# Reshaping a nanobody against a cyanobacterial DUF29 protein

The target, a DUF29 domain-containing protein from Cyanophyceae: MAKLTHNTPQTLYDSDYHHWLEITIKQLKCQDFSALDLKNLIEELESVGRSDLRTVNSLLKQIIIHRLKLEHLPDIEPRKYWHKEINNFQEQLEDLLTTLLKNKIDLDTIYNRAKRDILDDYNLELPSDCPYSLNELLKF

The starting binder, a 114-residue nanobody: QVQLVESGGGLVQAEGSLRLSCLVSGDISSIYSMGWYRQAPGKQREFVARIYSSGYTDYADSVRGRFTISKDNSKKTLYLQMGSLQPEDTAVYYCRLVDENLYWGQGTQVTVSS

Computed backbone of the complex, before any changes:
């Protein structure tokens, strides 16, 4: 086994990510903590959390956009399609959400982003503040 | 099948008040919002006020501060309290309900004399 310097596990992380994963998992299973690349392992765990929150925010934004279309564009088909997409996004959120992720949701920021996106395509007067509760959007 | 029936319209003097009601009947699973719209002769139907299921309310600028939208879920009734009425508020007022479908009432006439 090649001798590892304090930079070798970090170098493997950058050069061969899947090999780094295999070694890191083996180190954890064997409880070999002295060789563990703690810095990159913590970063990977934090990155997973950030990715999930980005997905939650994207799904909520799409739900809000569809709800705004249903409210402000009543004469425009396809209302059945928009409702179907809302249900699909809500199902994805149900699979992904935890109490921790739910507590990190900034609904006002998501609403303002949804507003910007819908106003790029439509000339509408939309509420200045989010008119939806989080529980209503999540349908739990 | 959802039905909306408006009532409470009539003739009123300027600066007067009226309260409109909208009774909701039928099989409703979930309501996204309810609102009031109005149409004056020769004009297009325009937004007046809206209440979302969350209780958030929104008003057209022309009625803000004079009109108040509210609902009573136990009576399945939407209200529009109209104060400081002016002749330009003369119109047919329509109740609107949004869920996955869109529903309109038949309207109630409001006439404001000077």
């Amino acid at each position: 086994m090649a001798k590892l310097t304090h930079n070798t596990p970090q170098t493997l992380y950058d050069s061969d990510y899947h090999h780094w994963l295999e070694i890191t998992i083996k180190q954890l299973k064997c409880q070999d903590f002295s060789a563990l690349d703690l810095k990159n392992l913590i970063e990977e765990l934090e990155s997973v959390g950030r990715s999930d929150l980005r997905t939650v925010n994207s799904l909520l934004k799409q739900i809000i956009i569809h709800r705004l279309k249903l409210e402000h564009l009543p004469d425009i088909e396809p209302r059945k399609y928009w409702h179907k997409e809302i249900n699909n996004f809500q199902e994805q959120l149900e699979d992904l959400l935890t109490t921790l992720l739910k507590n990190k949701i900034d609904l006002d920021t998501i609403y303002n982003r949804a507003k910007r996106d819908i106003l790029d395509d439509y000339n509408l007067e939309l509420p200045s503040d989010c008119p939806y509760s989080l529980n209503e959007l999540l349908k739990f | 099948q959802v039905q909306l029936v408006e009532s409470g319209g009539g003739l009123v003097q300027a600066e007067g008040s009226l309260r409109l009601s909208c009774l909701v009947s039928g099989d409703i699973s979930s309501i996204y919002s309810m609102g009031w719209y109005r149409q004056a002769p020769g004009k297009q139907r325009e937004f007046v006020a809206r209440i979302y299921s969350s209780g958030y309310t929104d008003y057209a600028d022309s009625v803000r501060g004079r009109f108040t939208i509210s609902k009573d879920n136990s009576k399945k009734t939407l209200y529009l309290q109209m104060g400081s009425l002016q002749p330009e508020d003369t119109a047919v007022y329509y109740c609107r309900l949004v869920d996955e479908n869109l529903y309109w009432g038949q309207g109630t006439q409001v006439t404001v004399s000077s």

The site spanned two parts of the target: a mostly helical patch from Arg67 to His83, and a loop around Pro127 and Pro131 that leads to the helical Glu136. The nanobody's CDR1 and CDR3 loops started against the first, while CDR2 reached across both. Numbering runs sequentially along each chain, without an antibody scheme.

All structures and effects here are computational: prediction, not an assay, decided each verdict. Every step was compared with the parent sequence, the best design up to that point.

## Step 1: S33N, S54T and E100D

The run began with S33N in CDR1, S54T in CDR2 and E100D in CDR3. The predicted call was sharply reduced binding.

The binder's Ser33 had hydrogen-bonded to target Glu71, and Ser54 to the backbone of target Pro131. Its Glu100 had rested on target His83, with a backbone bond to Arg79. The variant could not be placed with confidence, leaving the cause unclear.

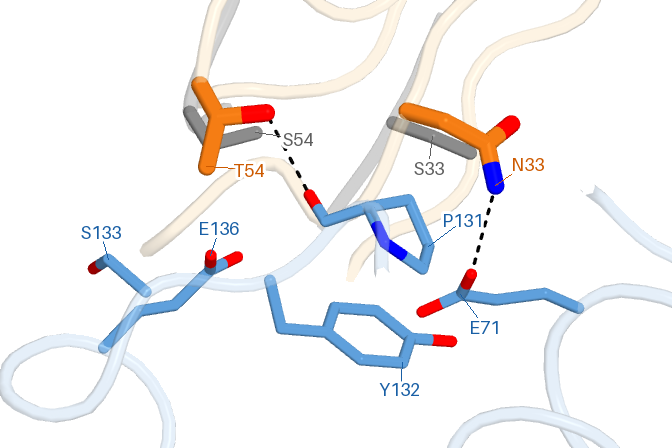
S54T and S33N near Glu71, Pro131 and Glu136, with old side chains in gray, new ones in orange and target residues in blue. The close-ups each come from a single predicted structure, whose polar contacts are dashed; the text goes by what most predictions agree on, which may be fewer bonds.

## Step 2: Y32F, N101F and L102V

With Y32F in CDR1 and N101F and L102V in CDR3, the target was expected to be held more weakly.

The binder's Phe32 still leaned on target Arg67 but lacked the hydroxyl to bond with His83. Val102, shorter than leucine, kept target Arg79 and lost Pro74, while Phe101 only grazed the surface. The backbone bonds from binder Asp99 and Glu100 to Arg79 also disappeared. Any of these losses may have mattered.

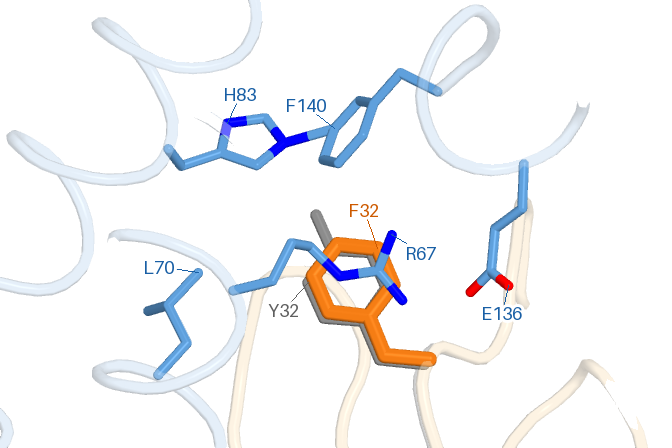
Y32F beside target Arg67, Leu70 and His83.

## Step 3: Y52R, S54N and R96H

Three changes were made to the binder: Y52R and S54N in CDR2, and R96H in CDR3. The modelled outcome for binding was a steep decline.

No reliable pose emerged. The binder's Tyr52 had bridged both parts of the site, touching target Glu71, Pro127, Pro131 and Tyr132 and hydrogen-bonding to His72. Flexible, charged arginine may have been a poor substitute for that ring. Also at stake were Ser54's bond to the target loop and Arg96's salt bridge with target Glu71.

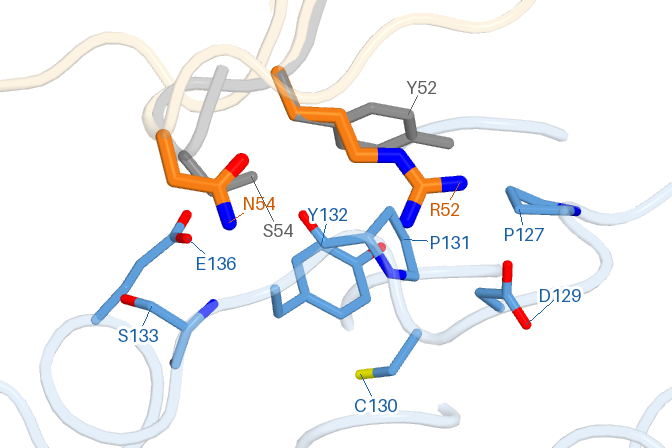
Y52R and S54N laid onto the parent's pose, near target Pro127, Pro131 and Tyr132.

## Step 4: S33R and S53D

Next came S33R in CDR1 and S53D in CDR2. The prediction was much weaker binding.

These binder serines had hydrogen-bonded to target Glu71 and Glu136, respectively. The variant had no dependable pose, but arginine may have been too bulky despite its complementary charge, and aspartate may have repelled Glu136.

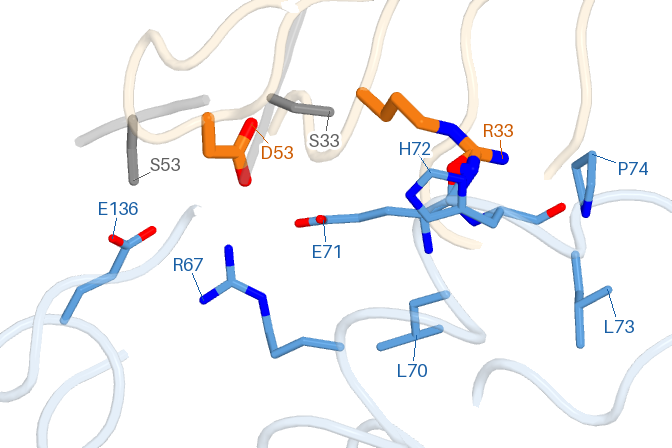
S33R and S53D with target Glu71, His72 and Glu136.

## Step 5: R50G and D58E

Adopting R50G and D58E, both in CDR2, was predicted to loosen the hold on the target greatly.

The binder's Arg50 had lain against target Glu71 and formed a salt bridge with it, whereas Asp58 only brushed target Pro127. Removing the arginine side chain seemed the likelier cause, though the model gave no trustworthy arrangement to inspect.

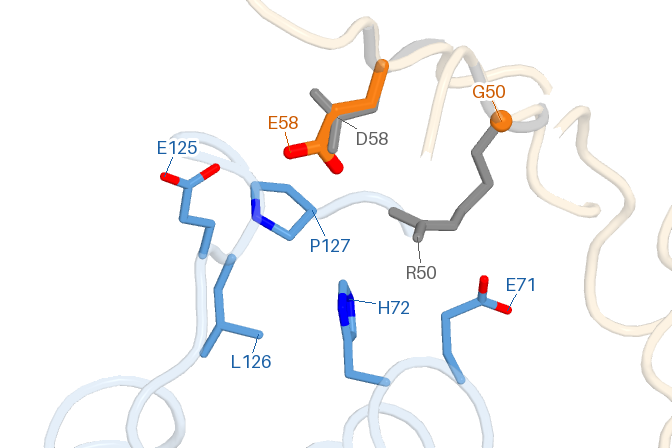
R50G and D58E laid onto the parent's pose, near target Glu71, His72 and Pro127.

## Step 6: Y52R and S53P

This step paired Y52R with S53P in CDR2. Computed binding fell a long way.

The binder again gave up the Tyr52 ring, this time along with the Ser53 hydroxyl that had bonded to target Glu136. Proline cannot donate that bond and might also have bent the loop. The docking was too uncertain to tell.

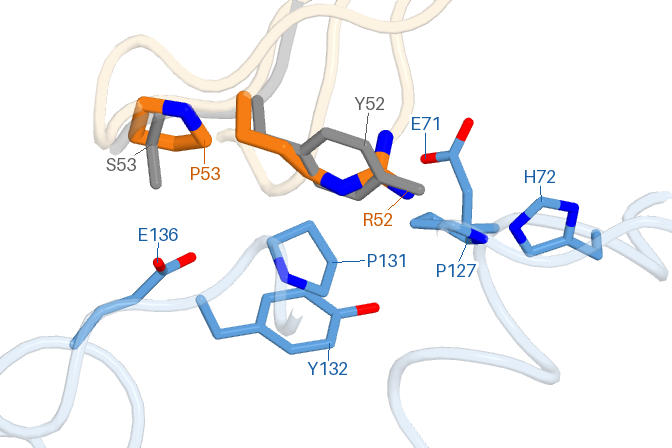
Y52R and S53P laid onto the parent's pose, near target His72, Tyr132 and Glu136.

## Step 7: Y52F, Y56L and E100L

Y52F and Y56L were tried in CDR2, with E100L in CDR3. The predicted call was far poorer binding.

No convincing complex formed. Phenylalanine could not supply binder Tyr52's bond to target His72. Leucine lacked the flat face that binder Tyr56 had laid over target Pro127, Asp129 and Pro131, and aromatic rings often suit prolines. The effect of replacing binder Glu100, beside target His83, could not be separated out.

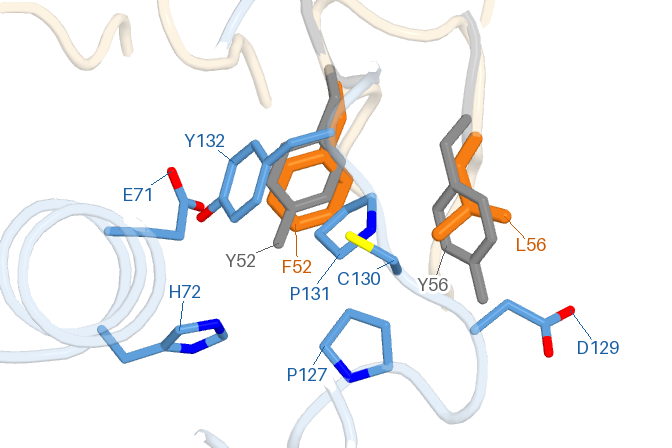
Y52F and Y56L among target His72, Pro127 and Pro131.

## Step 8: Y56R and R96K

With Y56R in CDR2 and R96K in CDR3, the target was expected to be held far more weakly.

The binder's Arg96 had engaged both the side chain and the backbone of target Glu71. Lysine keeps the charge but offers fewer bonding directions. Losing the binder's Tyr56 ring from the target prolines was an equally plausible cause, and no firm pose settled the matter.

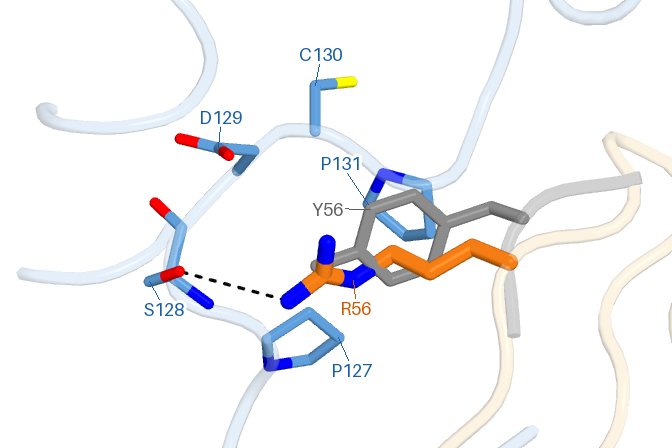
Y56R beside target Pro127, Asp129 and Pro131.

## Step 9: E100P and L102D

Two changes were made to CDR3: E100P and L102D. The modelled outcome for binding was an improvement, and this became the parent sequence.

The binder's Pro100 stayed against target His83 but lost the backbone bond to Arg79, as did its neighbor Asp99. Asp102 gave up leucine's contact with target Pro74 and formed a salt bridge with Arg79, despite sitting near the like-charged Asp75. In the binder's framework, Arg45 paired with that Asp75 and Tyr37 met Pro74.

Binder Ser33 now pressed against target Glu71, while Arg50 and Arg96 lost their salt bridges to it. The new charge pairs, and perhaps a stiffer loop, apparently outweighed the losses, though neither replacement was tested alone.

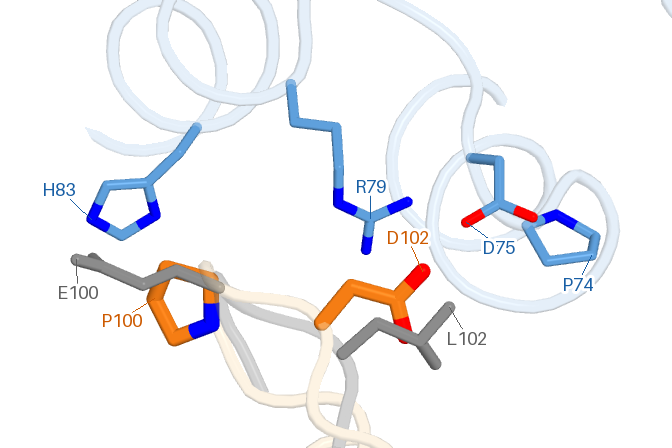
L102D and E100P with target Pro74, Asp75, Arg79 and His83.

## Step 10: Y56G, V98L and N101M

Next came Y56G in CDR2, with V98L and N101M in CDR3. The prediction was a large drop in binding.

The variant found no credible pose. Glycine removed the binder's Tyr56 ring from the target loop, and leucine may have crowded the spot where binder Val98 had met target Leu70 and Glu71. Binder Asn101 had no consistent contact to lose.

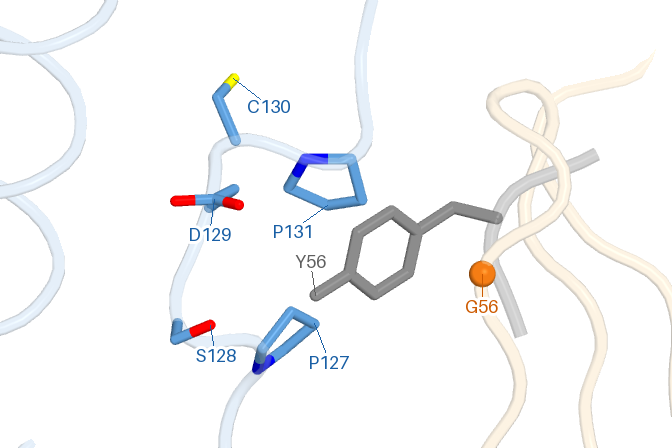
Y56G beside target Pro127, Asp129 and Pro131.

## Step 11: Y32F, Y52F and Y56F

Adopting Y32F in CDR1 with Y52F and Y56F in CDR2 was predicted to weaken the hold on the target.

The binder's Phe52 and Phe56 kept their packing, but position 52 lost its bond to target His72. Phe32 lost both the bond to target His83 and contact with Glu71. Elsewhere, binder Asp102 gained a bond to the backbone of target Asp75, and Tyr37 left Pro74. The rings seemed enough to preserve the pose, with the missing hydroxyl bonds probably explaining the decline.

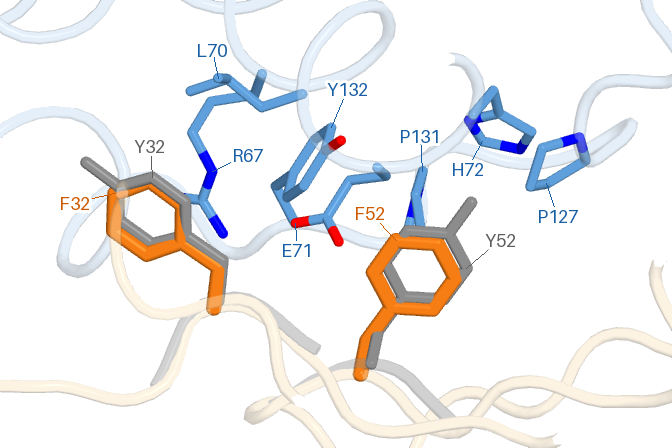
Y52F and Y32F among target Arg67, Glu71, His72 and Pro131.

## Step 12: R50K and Y56R

This step combined R50K and Y56R in CDR2. Computed binding declined steeply.

In the parent sequence, Arg50 had hydrogen-bonded to target His72 and the Glu71 backbone, a double role that lysine would struggle to fill. Binder position 56 also lost its ring, and as in every such variant, no confident placement resulted.

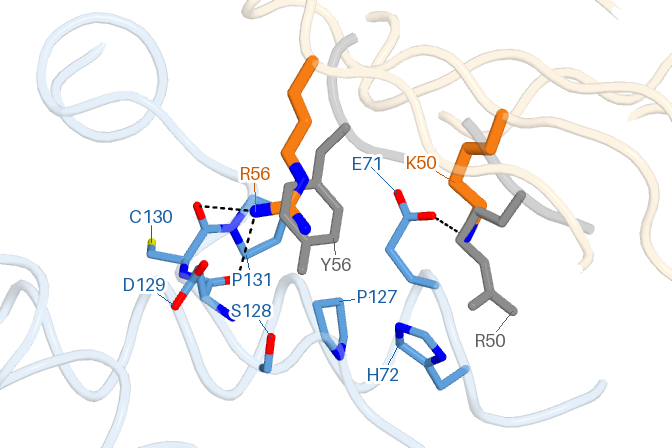
Y56R and R50K near target Glu71, His72, Pro127 and Pro131.

## Step 13: S54T, D58L and D99S

S54T and D58L were tried in CDR2, with D99S in CDR3. The predicted call was enhanced binding, and all three were carried forward.

The binder's Thr54 kept serine's bond to the target Pro131 backbone and, with its extra methyl group, nestled against Pro131, Tyr132 and Ser133. Leu58 settled on target Leu126 and Pro127, where aspartate had hovered near the acidic Glu125. Ser99 merely skimmed target Arg79.

Binder Tyr56 gained hydrogen bonds to target Ser128 and the Asp129 backbone, while Tyr32 lost target Leu70 and Tyr37 lost Pro74. A closer fit along the target loop probably drove the gain. S54T had also appeared in step 1, so its companions or the earlier parent likely explained that decline.

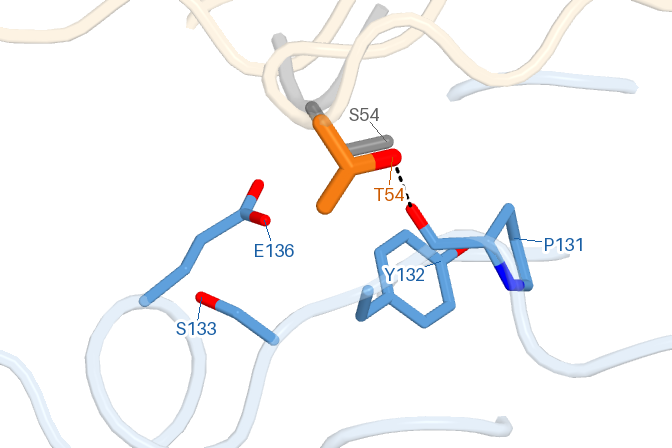
S54T beside target Pro131, Tyr132 and Ser133.

## Step 14: S33L and R96V

With S33L in CDR1 and R96V in CDR3, the target was expected to be held much less tightly.

The binder's Leu33 touched target Glu71, as serine had. Arg96, though near the like-charged target Arg79, had bonded to the backbones of Leu70 and Glu71 and rested on Pro74. Short, nonpolar valine made no lasting contact, which was probably the main cost. Binder Tyr32, Tyr56 and Leu58 also shed contacts.

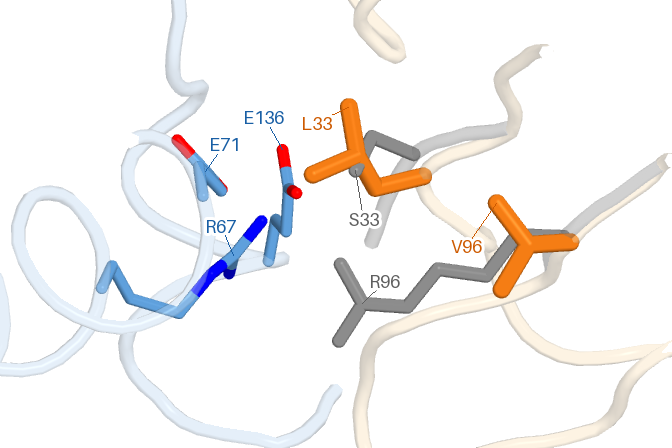
R96V and S33L near target Arg67 and Glu71, with the old binder laid onto the new pose.

## Step 15: Y32S and Y52I

Two binder tyrosines were changed: Y32S in CDR1 and Y52I in CDR2. The modelled outcome for binding was a severe decline.

The pose became unreliable. Serine was presumably too short to cover target Arg67 and Glu71 or reach His83, and isoleucine offered neither a flat ring for the target prolines nor a hydroxyl for His72.

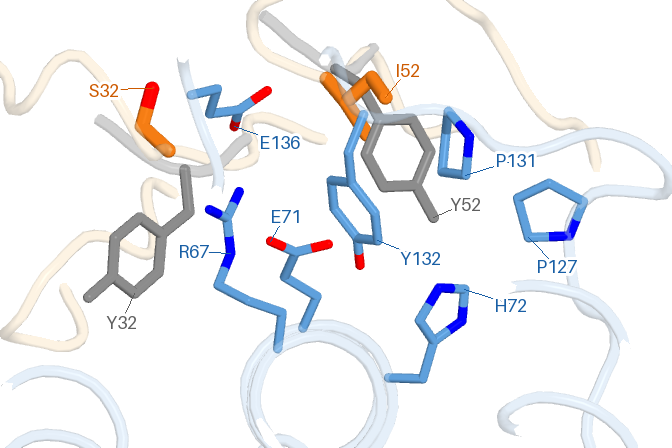
Y52I and Y32S laid onto the parent's pose, near target Arg67, His72 and Pro131.

## Step 16: Y32F and R50K

Y32F in CDR1 was paired with R50K in CDR2. The prediction was greatly reduced binding.

The binder's Phe32 still touched target Arg67 but lost its backbone bond there, its contact with Glu71 and its bond to His83. Lys50 kept the bond to the target Glu71 backbone and lay against His72 without bonding to it. A new bond from binder Ser33 to Glu71 apparently could not compensate.

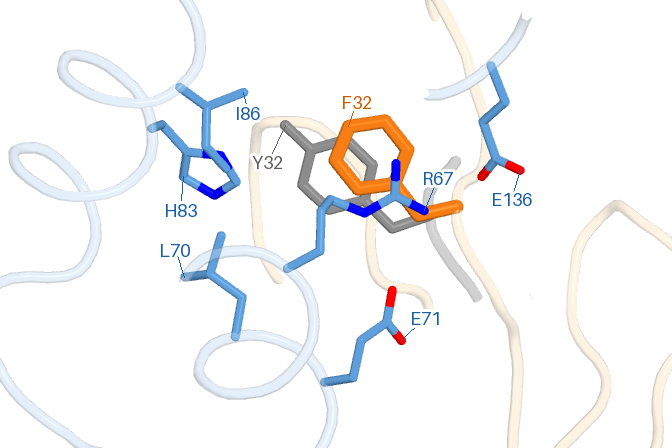
Y32F beside target Arg67, Glu71 and His83.

## The final design

The best design came from step 13 and carried S54T, D58L, D99S, E100P and L102D: QVQLVESGGGLVQAEGSLRLSCLVSGDISSIYSMGWYRQAPGKQREFVARIYSTGYTLYADSVRGRFTISKDNSKKTLYLQMGSLQPEDTAVYYCRLVSPNDYWGQGTQVTVSS

It was predicted to bind far better than the starting nanobody, with moderate confidence in the modelled interface.

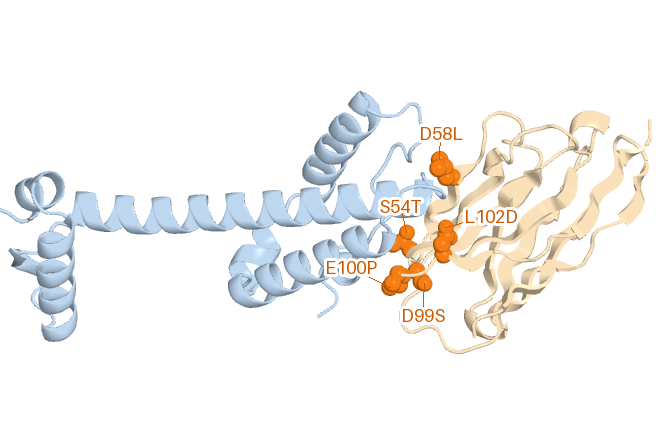
The final complex, with the target in pale blue, the binder in pale orange and side chains that differ from the start as orange spheres.

## What this target wants from a binder

Around target Glu71 and the two histidines, the predictions favored long or aromatic side chains that also hydrogen-bond. These were binder Tyr32 for His83, Arg50 and Tyr52 for His72, and Arg96 for the Leu70 and Glu71 backbones. Small serines at binder positions 33 and 53 sat well against target Glu71 and Glu136.

Along the target's proline-bearing loop, they favored binder rings at 52 and 56, threonine at 54 and leucine at 58. Near target Asp75, Arg79 and His83, they favored complementary charges from binder Arg45 and Asp102, with proline at 100.

The predictions argued against removing those rings, trading tyrosine for phenylalanine at 32 or 52, shortening either arginine at 50 or 96, and putting bulk at 33 or acid at 53. Because replacements always came in groups, these preferences remain inferences from combinations.